Substitutions in a nanobody directed at a Bacillus aquiflavi lipoprotein

The target was the small peptidoglycan-associated lipoprotein of Bacillus aquiflavi.

Target sequence: MKKLKRLPLFFSCCLLLLTVSCEKNEQTIDLNNADNVKQILFFSDETALTEEAEYYDALLDLKKDFPIEINNMKVLINSENKKVYSEFDISTSPTILVLYNGEVIEKISGDVPKEEIIEPLTKALLP

Starting nanobody, numbered sequentially along the chain: QVQLVESGGGLVQAGDSLTLSCAASGRTSSIYAMGWFRQHPGKEREFVASIPTLQDQTYYADSVKGRFTISRDDVKNMVYLQMNSLKPEDTAVYYCAAGRRFRPLRSVEDVNYWGQGTQVTVSS

The two are predicted to dock like this:
């Protein structure tokens, strides 16, 4: 059985990477999509200040353990990023995503208390 | 509840450098971004530079890119604007600005708190 038979698995991995390249986003947003780097995307709404406070407080706590990932986080305002919102199916604000190797590995949306943000983001950001 | 106090303005010659400072006090835990705006005589305030409190990523108006640098000191609750290669068209009142929205400042609508302003005058 030649390496070509393993080609479907290898191409399946490449296909997953190719589908995620649509996330790369044109929208003048420079999404850091380097392989093996976890990228946080925060989808912010101009009208959601109260709900965003819980996310801000969670991100402050997470910065102690994940300073690089928090510093590289991209904030995507709805009015400026309509295509990216559609691409990631963002219908609730705020929303936070973690991307890794072209895949969404964590998604948290809406009115959520700080502790329920910290736990899943910590899990997603750990190696 | 947040007070912003600018310092460091003055009269300089074209080509000179100047550093503005902004001290924030009061309920600073409600501040997600800080920055600088300026107002030319007879004009509206315009964006100059901003920096979020969680991140090192900085934002600049096109007219100042490469010449101005914004930075912050989180321990002192200070934000700085280093202005290099100053031009007569940089003459304005410079305002420290702060926002409560989880996003960088880009326009006056993003600003919740203003400083009193410091005059920068650049002569030819």
């Amino acid at each position: 059985m030649k390496k070509l038979k393993r080609l479907p698995l290898f191409f399946s991995c490449c296909l997953l990477l190719l589908t995620v390249s649509c996330e790369k986003n044109e929208q003048t947003i420079d999404l850091n999509n380097a392989d093996n780097v976890k990228q946080i995307l925060f989808f912010s709404d101009e009208t959601a200040l109260t709900e965003e406070a819980e996310y801000y407080d969670a991100l402050l706590d997470l910065k102690k353990d994940f300073p690089i990932e928090i510093n590289n986080m991209k904030v995507l305002i709805n009015s400026e990023n309509k295509k990216v919102y559609s691409e990631f199916d963002i219908s609730t604000s705020p929303t936070i995503l973690v991307l890794y190797n072209g895949e969404v590995i964590e998604k948290i949306s809406g009115d959520v208390p700080k502790e329920e943000i910290i736990e899943p983001l910590t899990k997603a950001l750990l190696p | 509840q947040v007070q912003l106090v600018e310092s460091g303005g003055g009269l300089v010659q074209a080509g000179d450098s100047l550093t503005l400072s902004c001290a924030a006090s009061g309920r600073t835990s409600s501040i997600y971004a800080m920055g600088w705006f300026r107002q030319h005589p007879g004009k509206e305030r315009e964006f100059v530079a901003s920096i979020p409190t969680l991140q090192d990523q900085t934002y600049y108006a096109d007219s100042v890119k490469g010449r101005f640098t914004i930075s912050r000191d989180d321990v002192k609750n200070m934000v700085y604007l280093q202005m290099n290669s100053l031009k007569p068209e940089d003459t304005a009142v410079y305002y420290c600005a702060a926002g409560r929205r989880f996003r960088p400042l880009r326009s006056v609508e993003d600003v919740n708190y203003w400083g009193q302003g410091t005059q920068v005058t650049v002569s030819s």

All structures here were predicted, and every verdict on binding was computed from their interfaces rather than measured.

The first trial introduced p.Arg103Phe in the binder's CDR3, where the arginine lay against target Glu46 and Ile77. For this variant, predicted affinity fell relative to the incumbent, the best design so far and at this point the starting nanobody. The variant could not be placed reliably on the target. A phenyl ring might suit isoleucine, but it probably made a poor neighbor for the acidic Glu46.

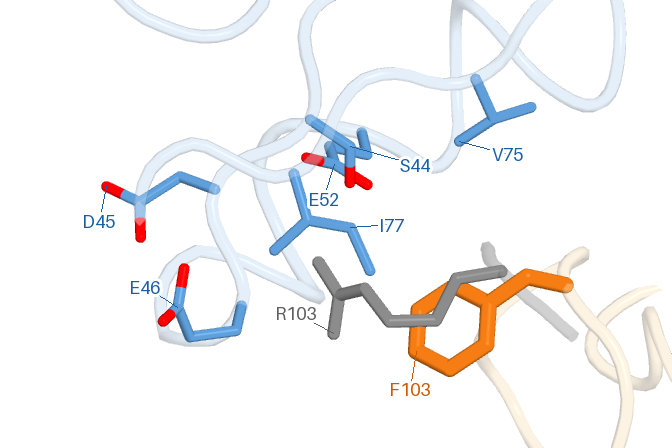
The p.Arg103Phe site with target Glu46 and Ile77, showing, as in all close-ups, the old side chain in gray, the new one in orange and target residues in blue. Dashes in these pictures mark polar contacts in a single prediction; a bond that most other predictions lack is treated as absent in the text.

The second trial made the substitution p.Arg101His, at a CDR3 residue that rested on target Leu49. Binding was computed to be on par with that of the incumbent, which was retained. Histidine also reached Leu49, although binder Gln55 lost its hydrogen bond to the target's Ile70 backbone and binder Asp56 no longer nestled against target Asn71. Either side chain apparently offered enough surface to cover the leucine.

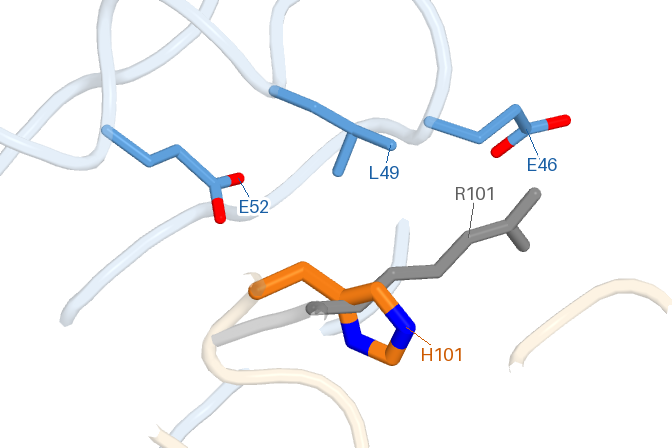
The p.Arg101His site with target Glu46, Leu49 and Glu52.

The third trial tested p.Leu54Asn in CDR2. The leucine sat against Tyr56, Leu59 and Leu60 on a target helix, while its backbone formed a hydrogen bond with target Lys63. The calculation gave much weaker binding, and no dependable arrangement of the complex emerged. Asparagine is close to leucine in size, so the likely cost was that of pressing a polar amide onto a hydrophobic patch.

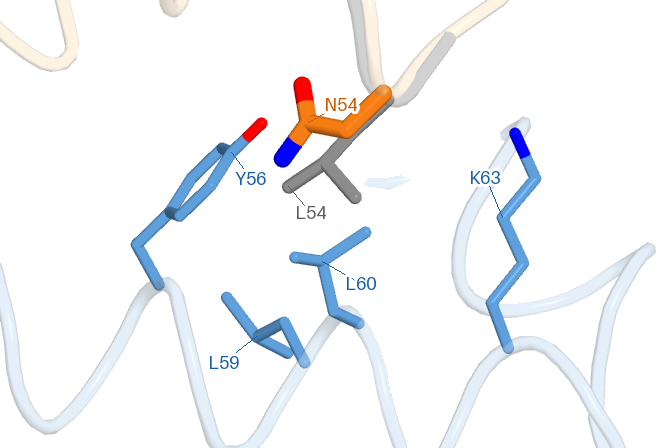
The p.Leu54Asn variant laid onto the earlier design's pose, with target Tyr56, Leu59, Leu60 and Lys63.

In the fourth trial, p.Gln57Gly removed a CDR2 side chain that had no persistent contact with the target. The complex was likely about as tight as before, and the incumbent stayed. Glycine made no lasting contact either, while binder Arg100 took over from Arg101 against target Leu49. The glutamine seemed to contribute little.

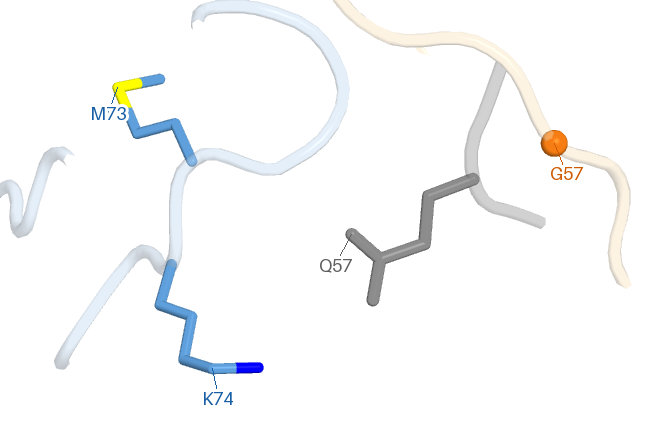
The p.Gln57Gly site with target Met73 and Lys74.

The fifth trial examined p.Gln55Leu in CDR2. The glutamine formed hydrogen bonds to the target backbone at Ile70, Asn71 and Met73, and also leaned on Asn71. Predicted affinity fell sharply, and the variant's position on the target was uncertain. Leucine has no side-chain donor or acceptor, so it would presumably have left those backbone groups without a partner.

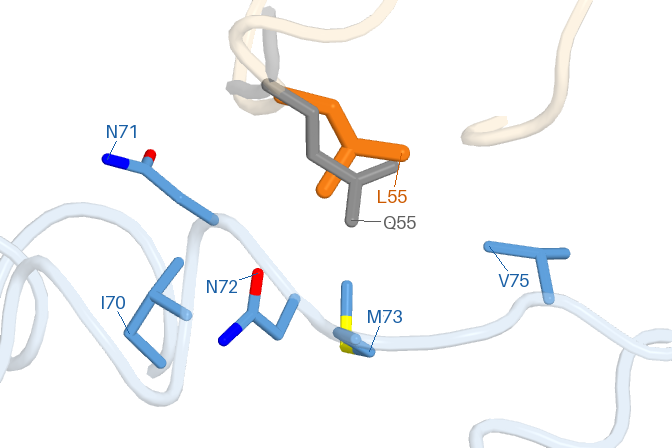
The p.Gln55Leu site with target Ile70, Asn71, Asn72 and Met73.

The sixth trial introduced p.Phe102Asp in CDR3. The ring was lodged among target Phe42, on a strand, Glu52, Tyr56 and Leu59, on the helix, and Met73, in a loop. Modelled binding was weaker than the incumbent's, with no trustworthy binding geometry. Aspartate probably left this largely hydrophobic pocket underfilled while bringing a negative charge near Glu52.

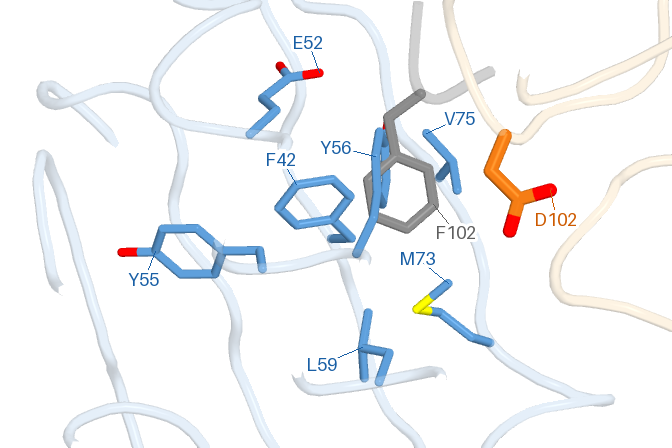
The p.Phe102Asp site with target Phe42, Glu52, Tyr56, Leu59 and Met73.

The seventh trial used p.Phe102Tyr, adding a hydroxyl to the same ring within the same pocket. Weaker binding was computed, and again the variant found no well-defined placement. Aromatic character alone was evidently insufficient. The hydroxyl may have lacked room, or a partner to replace the water it would shed on burial.

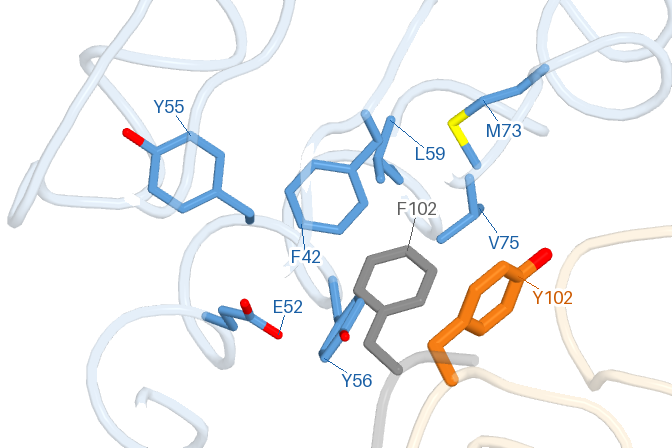
The p.Phe102Tyr site with target Phe42, Glu52, Tyr56, Leu59 and Met73.

The eighth trial turned to CDR1 with p.Ile31Ser, at a residue that only grazed target Tyr56. The resulting complex was likely tighter, and the variant became the incumbent. The binder shifted on the target, and Ser31 settled against Tyr56 while binder Tyr32 left it. Salt bridges formed from binder Asp56 to target Lys63 and from binder Arg100 to target Glu46, and binder Arg101 traded its packing against target Leu49 for a hydrogen bond to that residue's backbone. Binder Arg72 also moved away from the like-charged Lys63. Replacing a bulky, branched side chain may have allowed a better fit across the whole interface.

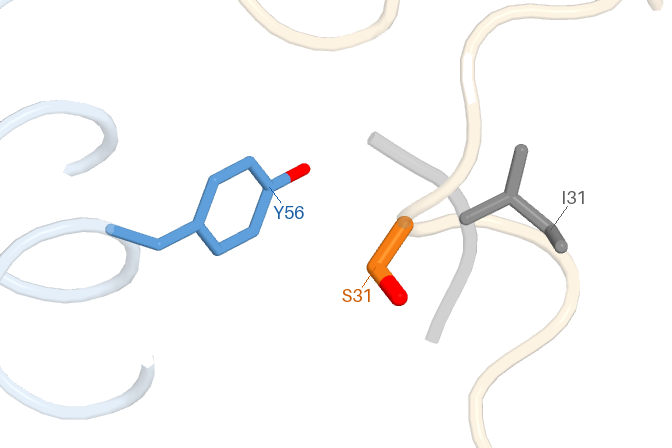
The p.Ile31Ser site with target Tyr56.

The ninth trial applied p.Arg103Phe to the Ser31 incumbent, in which the arginine formed salt bridges with target Glu46 and Glu80 and touched Ile77. Predicted affinity dropped steeply. The ring lay against target Ser44, Glu46 and Ile77, but could not pair with the glutamates. Binder Arg100 gained contact with target Leu49, while Ser31 left target Tyr56 and Arg101 lost its backbone hydrogen bond. Nonpolar contact was apparently a poor exchange for charge complementarity.

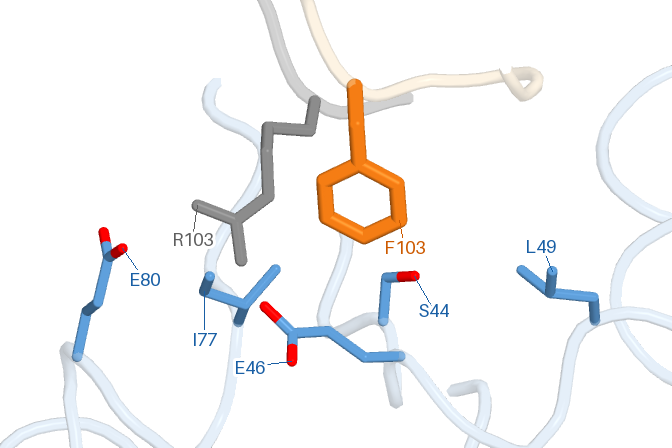
The p.Arg103Phe site with target Ser44, Glu46, Ile77 and Glu80.

The tenth trial tested p.Phe102Arg, with the ring now seated among target Phe42, Glu52, Tyr56, Leu59 and Val75. Binding was predicted to be weaker than the incumbent's. The arginine formed a salt bridge with Glu52 and touched target Leu49, Tyr56 and Val75, but missed Phe42 and Leu59. Among other changes, binder Ser31 lost contact with Tyr56. An ion pair probably could not repay the loss of hydrophobic filling.

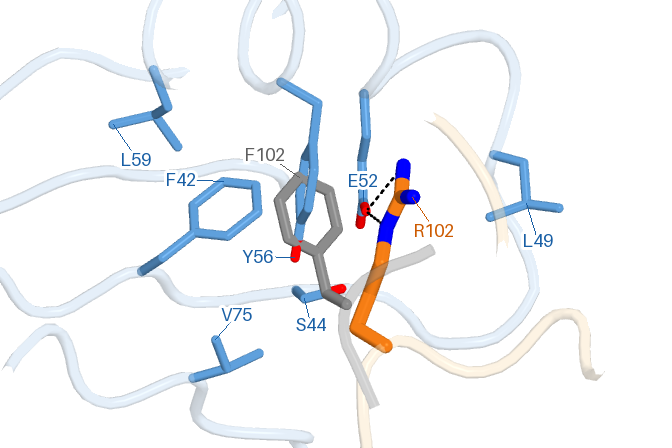
The p.Phe102Arg site with target Phe42, Leu49, Glu52, Tyr56, Leu59 and Val75.

In the eleventh trial, p.Leu54Val shortened a side chain that touched target Tyr56, Leu59, Leu60 and Ile70, its backbone still bonded to Lys63. Essentially unaltered binding was computed, and the incumbent was kept. Valine preserved these contacts except the one with Ile70. Elsewhere, binder Phe102 gained target Met73, Ser31 left target Tyr56, and Arg101 replaced Arg100 as the partner of target Glu46. In this pose, a smaller hydrophobic residue seemed able to cover the helix adequately.

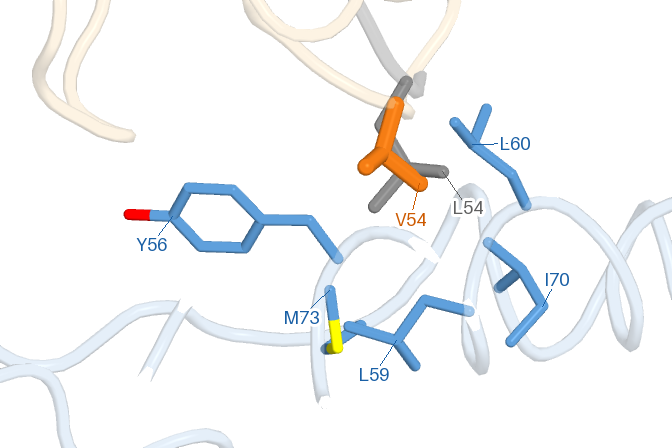
The p.Leu54Val site with target Tyr56, Leu59, Leu60 and Ile70.

The twelfth trial made the CDR2 substitution p.Asp56Asn. The aspartate formed a salt bridge with target Lys63 and lay against target Asn71, hydrogen bonding to it through both backbone and side chain. The complex was likely far looser than the incumbent's, and its geometry could not be predicted with confidence. The amide preserved shape but removed the charge and turned an acceptor into a donor, which may have upset the pairing with either target residue.

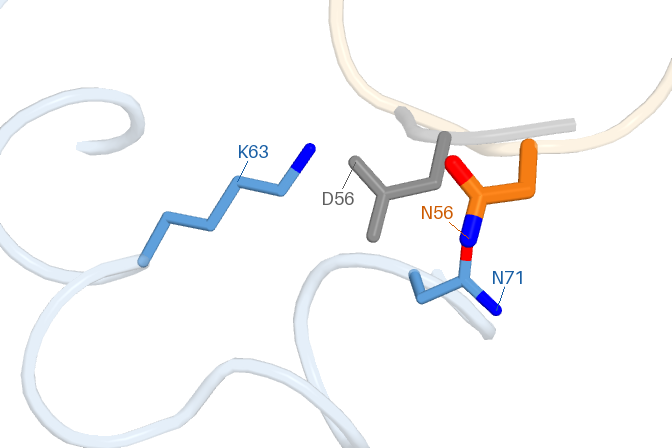
The p.Asp56Asn site with target Lys63 and Asn71.

The thirteenth trial introduced p.Ser31Asp, where the serine rested against target Tyr56. Predicted affinity rose greatly, and this variant became the incumbent. Asp31 bonded through its backbone to Tyr56 and touched target Leu60. Binder Thr53 gained a backbone hydrogen bond to target Lys63, while binder Arg100 left target Glu46 to lie against Tyr56 and form a salt bridge with target Asp57. The salt bridge from binder Asp56 to Lys63 and the hydrogen bond from binder Arg101 to target Leu49 disappeared. Asp31 itself sat near the like-charged Asp57, so simple attraction did not explain the gain. It more plausibly came from a better seating of the loops along the helix.

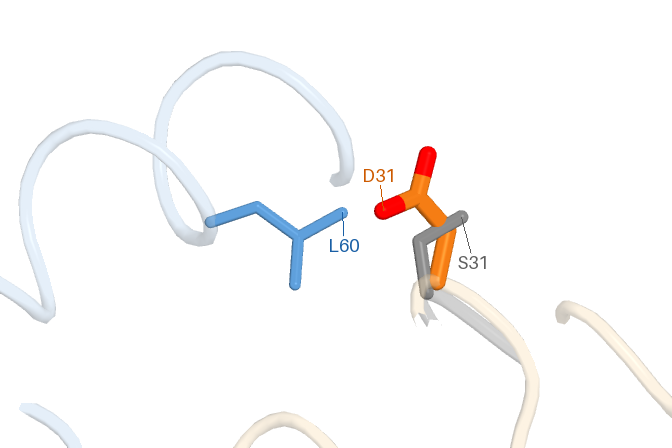
The p.Ser31Asp site with target Leu60, showing the old binder laid onto the new pose.

The fourteenth trial placed p.Arg103Phe in the Asp31 incumbent, where the arginine formed a salt bridge with target Glu46. Modelled binding was much weaker, and no reliable pose was obtained. As in the earlier backgrounds, this acidic loop residue appeared to need a positive neighbor more than a hydrophobic one.

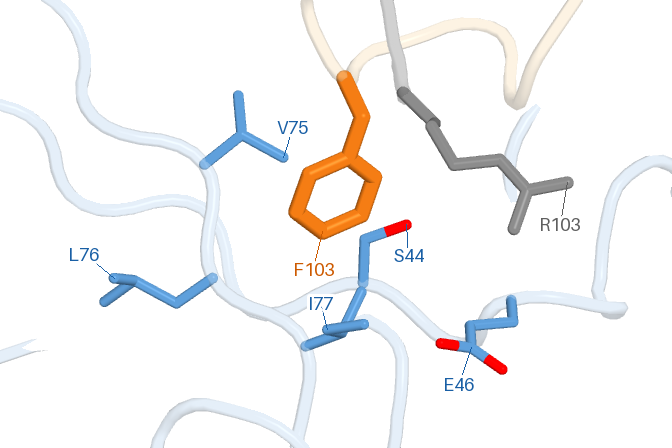
The p.Arg103Phe site with target Ser44, Glu46 and Ile77.

The fifteenth trial returned to p.Phe102Tyr, with the phenylalanine now enclosed by target Phe42, Glu52, Tyr55, Tyr56, Leu59, Met73 and Val75. Far weaker binding was computed. Tyrosine kept only Phe42, Tyr56 and Val75. Binder Asp31 lost its hold on Tyr56 and Leu60, and binder Thr53 its bond to target Lys63, although binder Ser30 bonded to Tyr56 and the earlier salt bridges of binder Asp56 and Arg100 returned. The hydroxyl probably kept the ring from seating fully, disturbing the other loops.

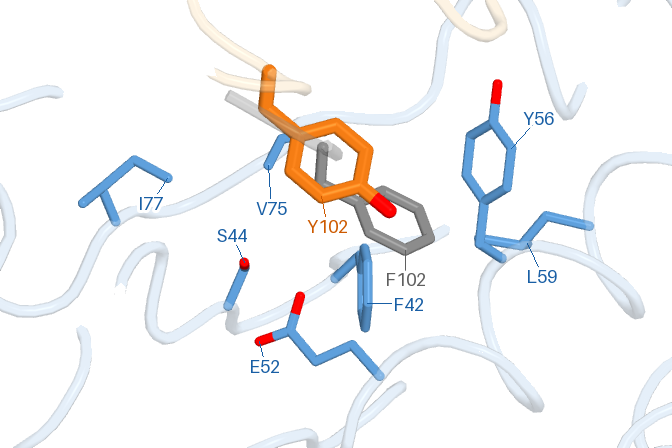
The p.Phe102Tyr site with target Phe42, Glu52, Tyr56, Leu59 and Val75.

The sixteenth trial tested p.Leu54Val in the Asp31 incumbent, where the leucine again touched target Tyr56, Leu59, Leu60 and Ile70. The complex was likely much looser. Valine kept the backbone bond to target Lys63 but lay against Tyr56 alone. Binder Asp31 and Thr53 lost their backbone hydrogen bonds, and Asp31 left Leu60, which new contacts from binder Ser30, Asp56 and Arg101 apparently did not offset. The Asp31 arrangement seemed to depend on leucine's longer reach, showing that a substitution tolerated in one background can be costly in another.

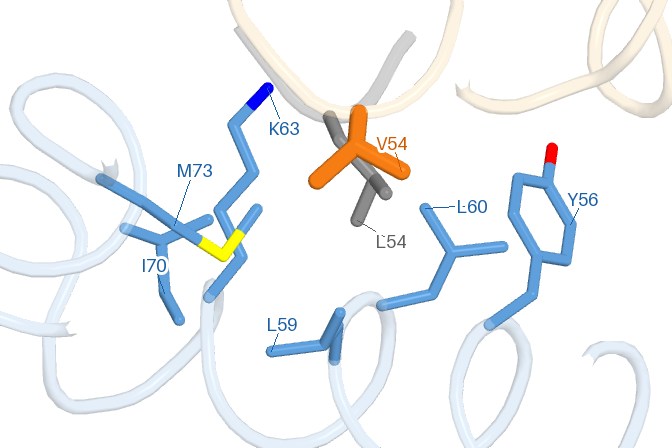
The p.Leu54Val site with target Tyr56, Leu59, Leu60, Lys63 and Ile70.

The best design was therefore that of the thirteenth trial, which differed from the starting nanobody only by p.Ile31Asp, reached by way of serine. It was predicted to bind far more tightly than the start, with a confidently modelled interface.

Final sequence: QVQLVESGGGLVQAGDSLTLSCAASGRTSSDYAMGWFRQHPGKEREFVASIPTLQDQTYYADSVKGRFTISRDDVKNMVYLQMNSLKPEDTAVYYCAAGRRFRPLRSVEDVNYWGQGTQVTVSS

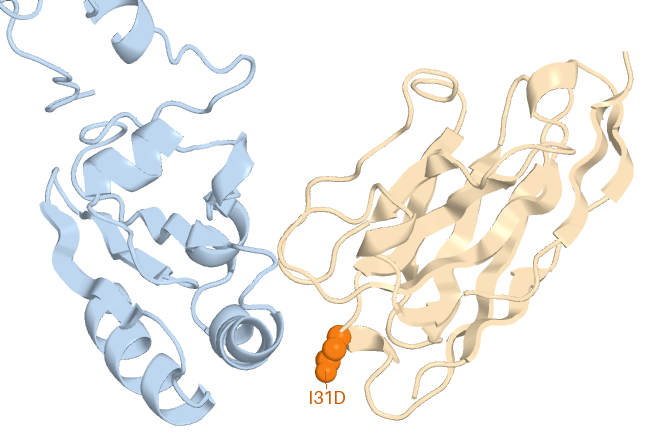
The final complex, with the target in pale blue, the binder in pale orange and the side chain that differs from the start as orange spheres.

For this target, the predictions favored a hydrophobic center with well-matched polar groups around it. At the center, they favored phenylalanine at binder position 102, filling the pocket that includes target Phe42, Tyr56, Leu59, Met73 and Val75, and leucine at position 54, spanning target Tyr56, Leu59, Leu60 and Ile70. Around it, they favored Gln55 to bond with the target backbone at Ile70, Asn71 and Met73, Asp56 beside target Asn71, and Arg103 to pair with target Glu46. At position 31, aspartate was preferred to serine and serine to isoleucine, the best arrangement also bringing binder Arg100 to target Asp57. Binder positions 57 and 101 each tolerated the one substitution tried in the starting design. The changes to avoid, according to the predictions, were a charge or hydroxyl at 102, a polar residue at 54 or a shorter one once Asp31 was present, a hydrophobic replacement at 55 or 103, and loss of the carboxylate at 56.